# A Nanobody Meets YhbY

Our target is YhbY from Desulfobacterales, an RNA-binding protein involved in ribosome assembly. The site we are looking at spans helices bearing acidic side chains, the neighboring loops, and both ends of the chain.

Here is the target: MEKLKGFEKKYLRGLAHGRKPLVLIGQKGVTPALFKAIDAALDTHELIKIKFNDFKEKDQKAAACDDIETQTGAVLVGTIGHMAIFYRPQADPDRRKIIIPGRPAKKNLSNI

And here is the starting nanobody: QVQLQESGGGLVQAGGSLRLSCVASGRTFNVVIMVWFRQAPGKERKFVAAIGIVRTNYAESVKGRFTISRDNAKNTVHLQMNSLKPEDTAVYYCHSFLPKEMRDYWGKGTQVTVSS

The predicted pose of the binder on its target:
Amino acid sequence: MEKLKGFEKKYLRGLAHGRKPLVLIGQKGVTPALFKAIDAALDTHELIKIKFNDFKEKDQKAAACDDIETQTGAVLVGTIGHMAIFYRPQADPDRRKIIIPGRPAKKNLSNI
Amino acid sequence: QVQLQESGGGLVQAGGSLRLSCVASGRTFNVVIMVWFRQAPGKERKFVAAIGIVRTNYAESVKGRFTISRDNAKNTVHLQMNSLKPEDTAVYYCHSFLPKEMRDYWGKGTQVTVSS
């Protein structure tokens, strides 16, 4: 089971519902400094909201989300209004905070 | 697809040093986070160190002795292991987790043996 399923993304969006946005993206878009902030926030929280300020075009938001996925390795799990929700589990399985139902939290790291 | 290959393992006396390398090939532009794990005989695979875009993380047992570094031009990650102890003896595995695919990629491992 390699890819997040729709119900798993729905679960993660639910967990994110009450969370405050941790990163704000302004007119400059996704700068190198912003990628560093996103990386640090994901390392700490695994599931974050990012608020798009002053983005007027839907395709600009979509391009920024693609760039974030590519540059940070995070997965976009949904958008709500001017917010996007990103998920990236901890590299150390023993430090993972979010448990997706039906997926092992700390078990077996072999893919073969 | 991503392929990972470790090298640099061997036999070393306690207190000595080794430098491990992990070369990534294939669709490596998706490889953002690289991780070292180790597995001693009969034990579970354990986290050693990770390197992402800006941050490194270490298991407590190796802090101050091991340093993870990255050469993006060569798609290579290194693990410099100093002040080695017999309890560092293990097969060391290079790992990459691609969150978008939710898929782990593992190398075949390289043996490190630390004699007392």

We number each chain sequentially, without an antibody numbering scheme. Every structure and outcome here is a computed prediction, with no experiment behind it.

At the start, the binder's CDR1 rests against target T72 and R88, CDR2 meets the helix running through K36 and D43, and CDR3 reaches K3, E69 and G73. A script picks the substitutions, always applying them to the best design so far.

## CDR3 at the target's N-terminus, CDR2 at the acidic helix

We begin with E101Y in CDR3, where the glutamate has no steady partner. Carrying E101Y, the modeled complex appears about as stable as the starting one. The tyrosine lies against target M1 and K3, but the pose shifts, and binder F37 and R55 lose their packing on L109 and D43. Gains and losses may cancel.

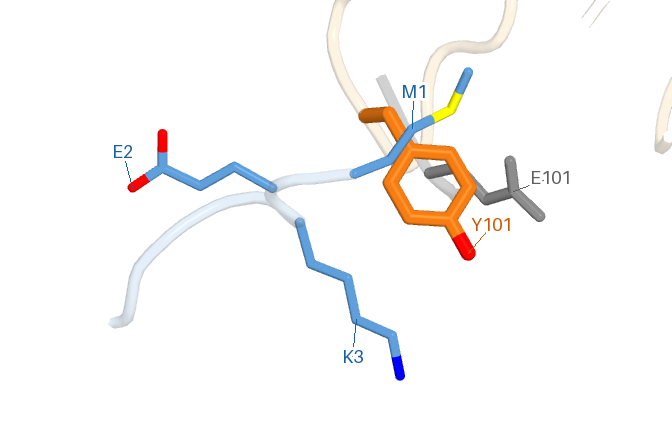
E101Y beside target M1, E2 and K3, with the old side chain gray, the new one orange and target residues blue. Throughout, dashed lines are the polar contacts of just the one model drawn; the text counts only contacts that most of the models share.

Next is R55H/D104E. In CDR2, R55 touches target A40 and forms a salt bridge with D43, while D104 in CDR3 has no lasting contact. The predicted effect on binding is neutral. Histidine only grazes target D39 and D43, and the longer glutamate hydrogen-bonds to the M1 backbone, perhaps compensating for the lost bridge.

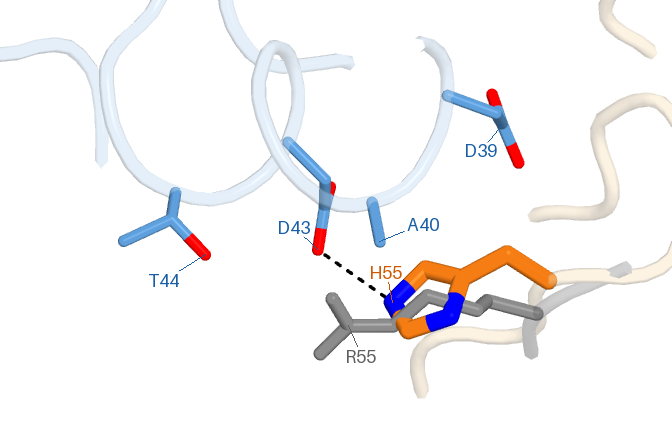
R55H beside target D39, A40, D43 and T44.

Now D104L replaces that same unengaged aspartate. The modeled complex suggests that binding loosens. No reliable pose emerges, so we have no contacts to explain why.

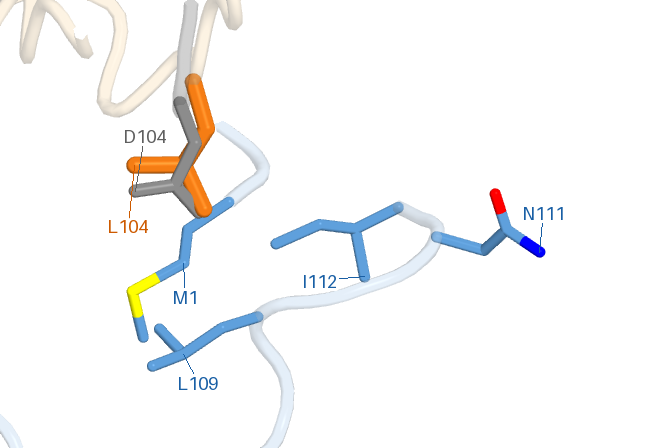
D104L near target M1, L109, N111 and I112.

R103H/D104F changes neighboring CDR3 residues, neither in steady contact with the target. It makes for an essentially unchanged binder in the prediction. Histidine stays unengaged, while phenylalanine settles against target M1, E2 and I112. Hydrophobicity alone is therefore unlikely to explain the leucine result. We still hold the starting design.

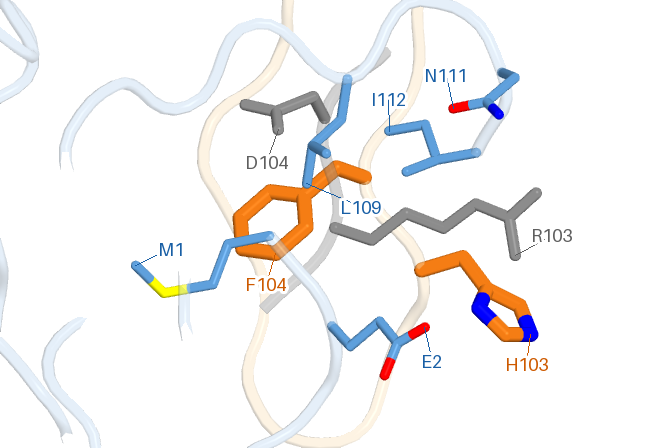
R103H/D104F near target M1, E2, L109, N111 and I112.

Consider G52S/M102T. G52 in CDR2 has no steady contact, and M102 in CDR3 leans on target K3 and L4. The computed call is far better, and we carry both substitutions forward. Serine hydrogen-bonds to target D39, and threonine keeps the K3 contact. Binder I53 gains a backbone hydrogen bond to D39 and packing against K36, and binder V35 meets A91. The serine hydroxyl may help seat CDR2, but this variant cannot divide the credit.

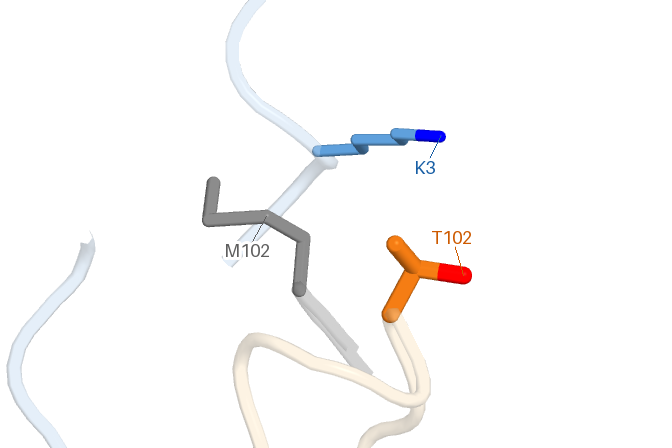
M102T beside target K3, with the old binder laid onto the new pose.

T102M restores methionine where threonine touches target K3, leaving S52 in place. When it enters the best design so far, predicted binding is greatly weakened. Methionine still reaches K3, but binder I53 loses target K36, and binder R55 loses a hydrogen bond to T44. So threonine itself matters, possibly because its compact side chain lets the rest of the interface settle.

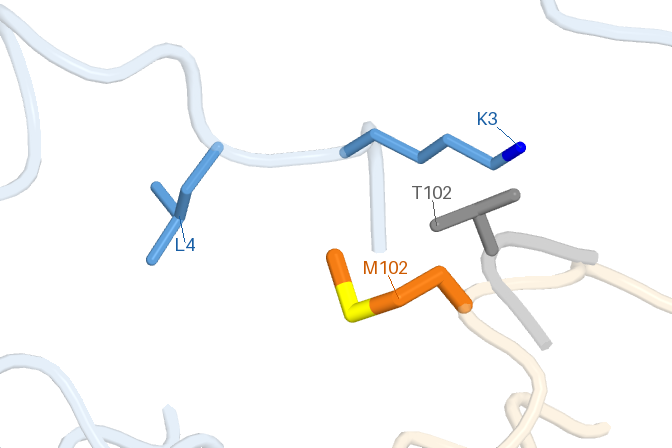
T102M beside target K3 and L4.

## CDR1 and CDR3 around target K3 and T70

In CDR1, N30Y replaces an asparagine that just brushes target T70 and Q71. The modeled complex appears about as stable as the best design so far. Tyrosine finds no steady partner, though binder Y93 picks up target I112. The asparagine's contacts probably contribute little.

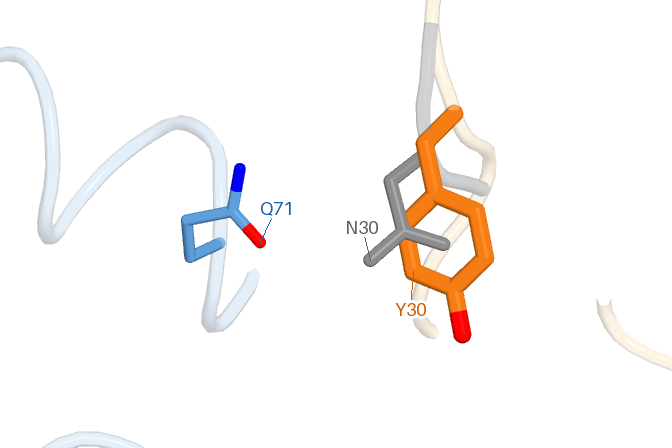
N30Y near target Q71.

Back in CDR3, T102F puts an aromatic ring where threonine meets target K3. The effect is unfavorable for predicted binding. Phenylalanine also touches K3, and binder P99 gains target A74, so the contacts do not explain the loss. As with methionine, bulk may be the problem.

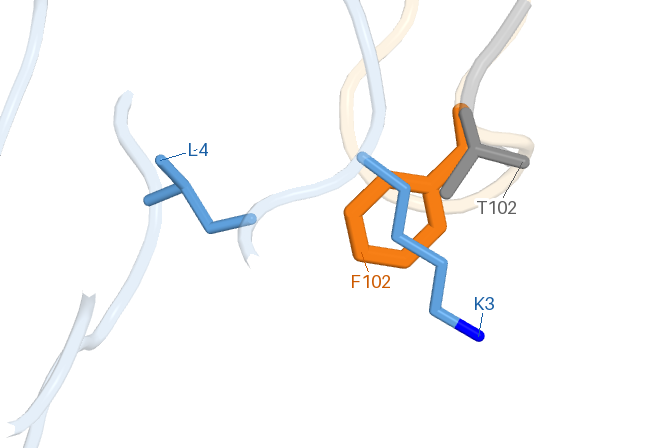
T102F beside target K3 and L4.

Then comes K100R/T102M, also in CDR3. K100 forms salt bridges with target D66 and E69, and T102 rests on K3. The model suggests that this pair loosens binding. Arginine trades the bridges for packing and a hydrogen bond at target T70, while methionine retains K3. Because T102M is already costly alone, we cannot blame the arginine.

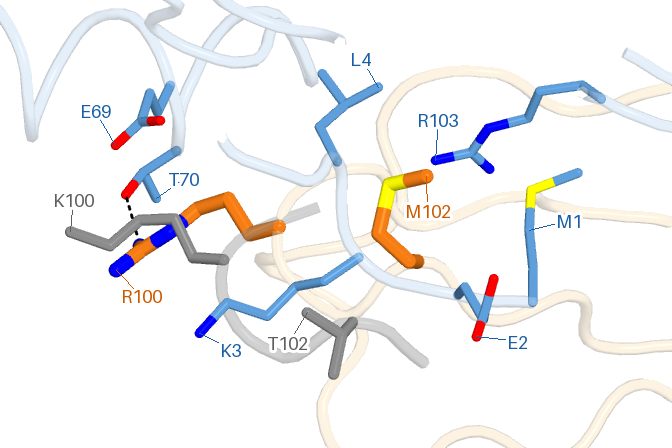
K100R/T102M with target residues including K3, L4, E69 and T70.

## CDR2 and CDR1 around target D39, D43 and R88

S52D changes the CDR2 serine that hydrogen-bonds to target D39. It makes for a far worse predicted binder, with no dependable pose. A plausible reason is repulsion: a hydrogen-bond donor gives way to a negative charge near target D39 and D43.

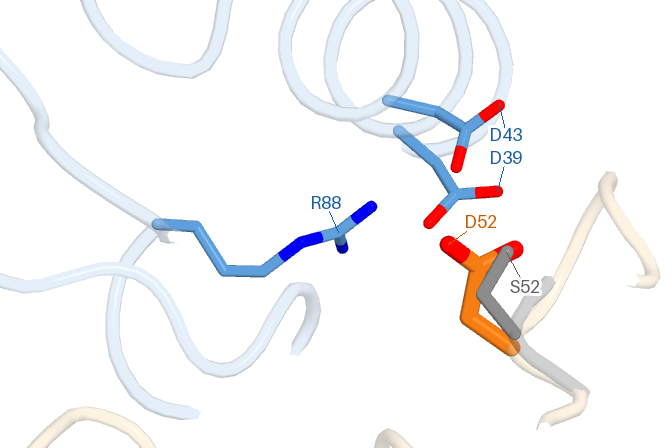
S52D near target D39, D43 and R88, with the variant laid onto the earlier design's pose.

V32I/I33T alters CDR1, where V32 sits against target Q71 and T72, and I33 against R88. The computed call is worse. The new I32 keeps the same partners, but T33 only skims T72 and R88. Reduced packing against that arginine is a likely cause, although neither substitution is tested alone.

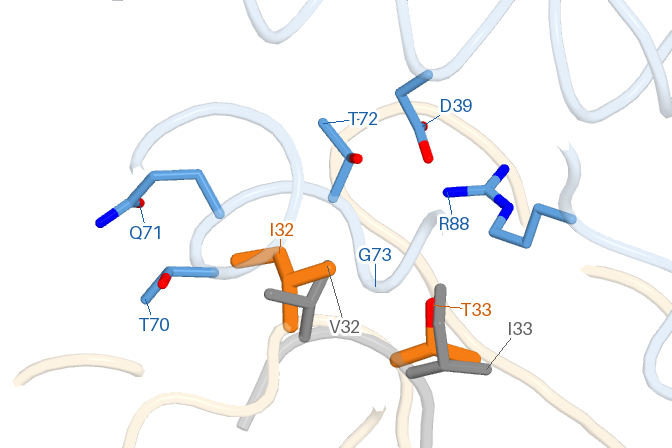
V32I/I33T with target residues including Q71, T72 and R88.

R55K replaces the CDR2 arginine that touches target A40, pairs with D43 and hydrogen-bonds to T44. With lysine introduced, predicted binding is left essentially unchanged. It lies against A40 and D43 without those polar bonds, suggesting that they are dispensable. The best design so far remains G52S/M102T.

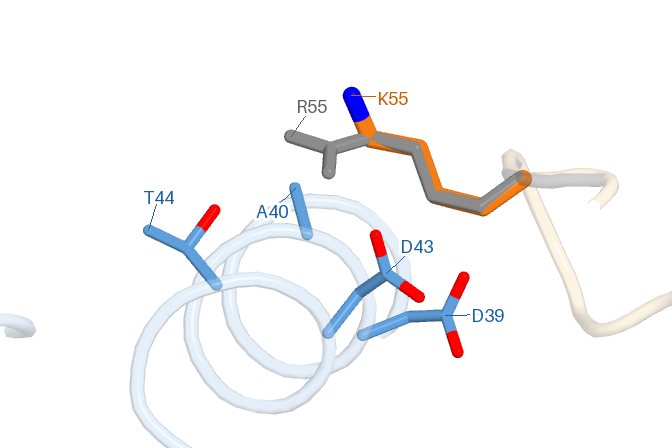
R55K beside target D39, A40, D43 and T44.

## The loops along target D66 to A74

N30G removes the CDR1 side chain that lightly touches target T70 and Q71. Carrying it, the modeled complex appears more stable, and we keep the glycine. It only grazes T70, while framework E44 gains a hydrogen bond to target N108. Since tyrosine here made little difference, glycine's backbone freedom may be what helps, allowing the nanobody to sit differently.

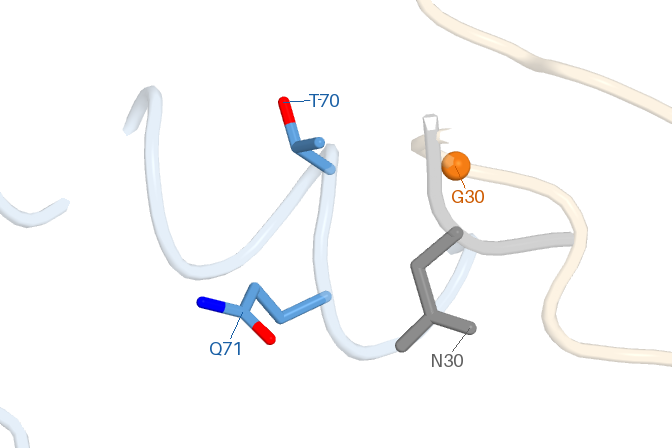
N30G near target T70 and Q71.

P99A replaces the CDR3 proline lying against target G73 and A74. The predicted effect is neutral, so proline stays. Alanine keeps G73, and the bond from binder E44 to target N108 disappears. Apparently neither the proline ring nor that bond is essential.

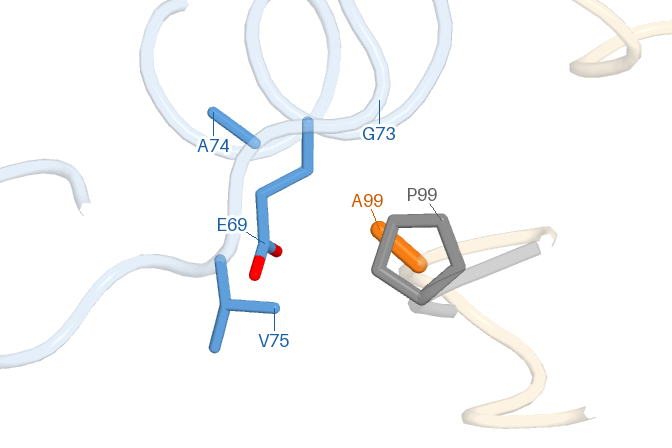
P99A beside target E69, G73, A74 and V75.

K100R/T102M returns, now on the design carrying G30. As before, binder K100 bridges to target D66 and E69, and T102 touches K3. The modeled complex suggests looser binding. Arginine keeps only the D66 bridge, and methionine still meets K3. Binder I53 gains target T72, while binder E44 loses its bond to N108. Methionine may again be responsible, and arginine's share remains unresolved.

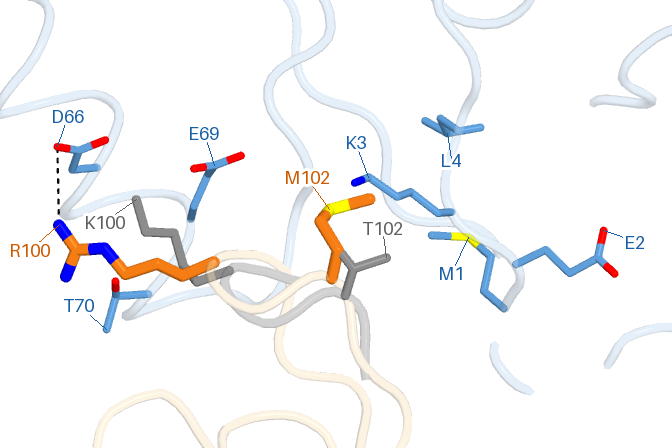
K100R/T102M with target residues including K3, L4, D66 and E69.

F29L changes a CDR1 phenylalanine resting on target T70. In the prediction, it makes for a much unchanged binder, and F29 stays. Leucine covers T70 too, so an aromatic ring seems unnecessary.

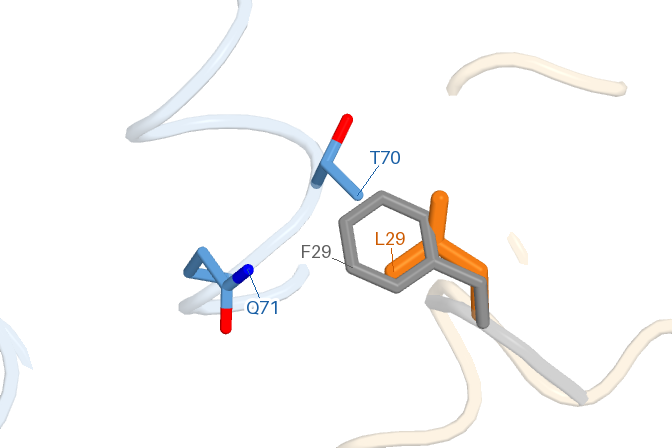
F29L beside target T70 and Q71.

## The whole interface

The best design overall carries N30G/G52S/M102T. It is predicted to bind far better than the start, with a confidently modeled interface.

Here is its sequence: QVQLQESGGGLVQAGGSLRLSCVASGRTFGVVIMVWFRQAPGKERKFVAAISIVRTNYAESVKGRFTISRDNAKNTVHLQMNSLKPEDTAVYYCHSFLPKETRDYWGKGTQVTVSS

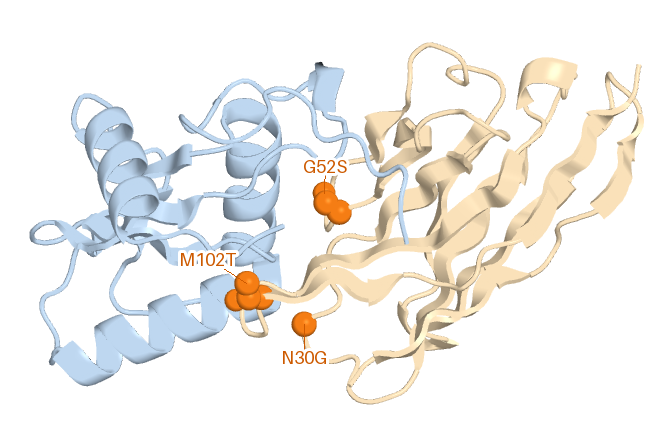
The final complex, with the target pale blue, the binder pale orange and side chains that differ from the start as orange spheres.

So what does this target want? In CDR2, the predictions favor a small hydrogen-bond donor at binder position 52, joining the backbones of I53 and V54 around target D39. Binder R55 and N57 engage D43, with lysine tolerated at 55. In CDR3, they favor compact threonine at 102 against target K3, and retain K100 facing D66 and E69. In CDR1, they favor glycine at 30, with hydrophobic side chains at 29, 32 and 33. Framework F37, R45, Y93 and W106 cover the target's tail at L109 and I112, although no variant tests them.

The predictions disfavor aspartate at binder position 52, methionine or phenylalanine at 102, leucine at 104, and the V32I/I33T pair. Variants adding aromatic contacts at the target's N-terminus bring no predicted gain, so judge each new contact by how the whole interface responds.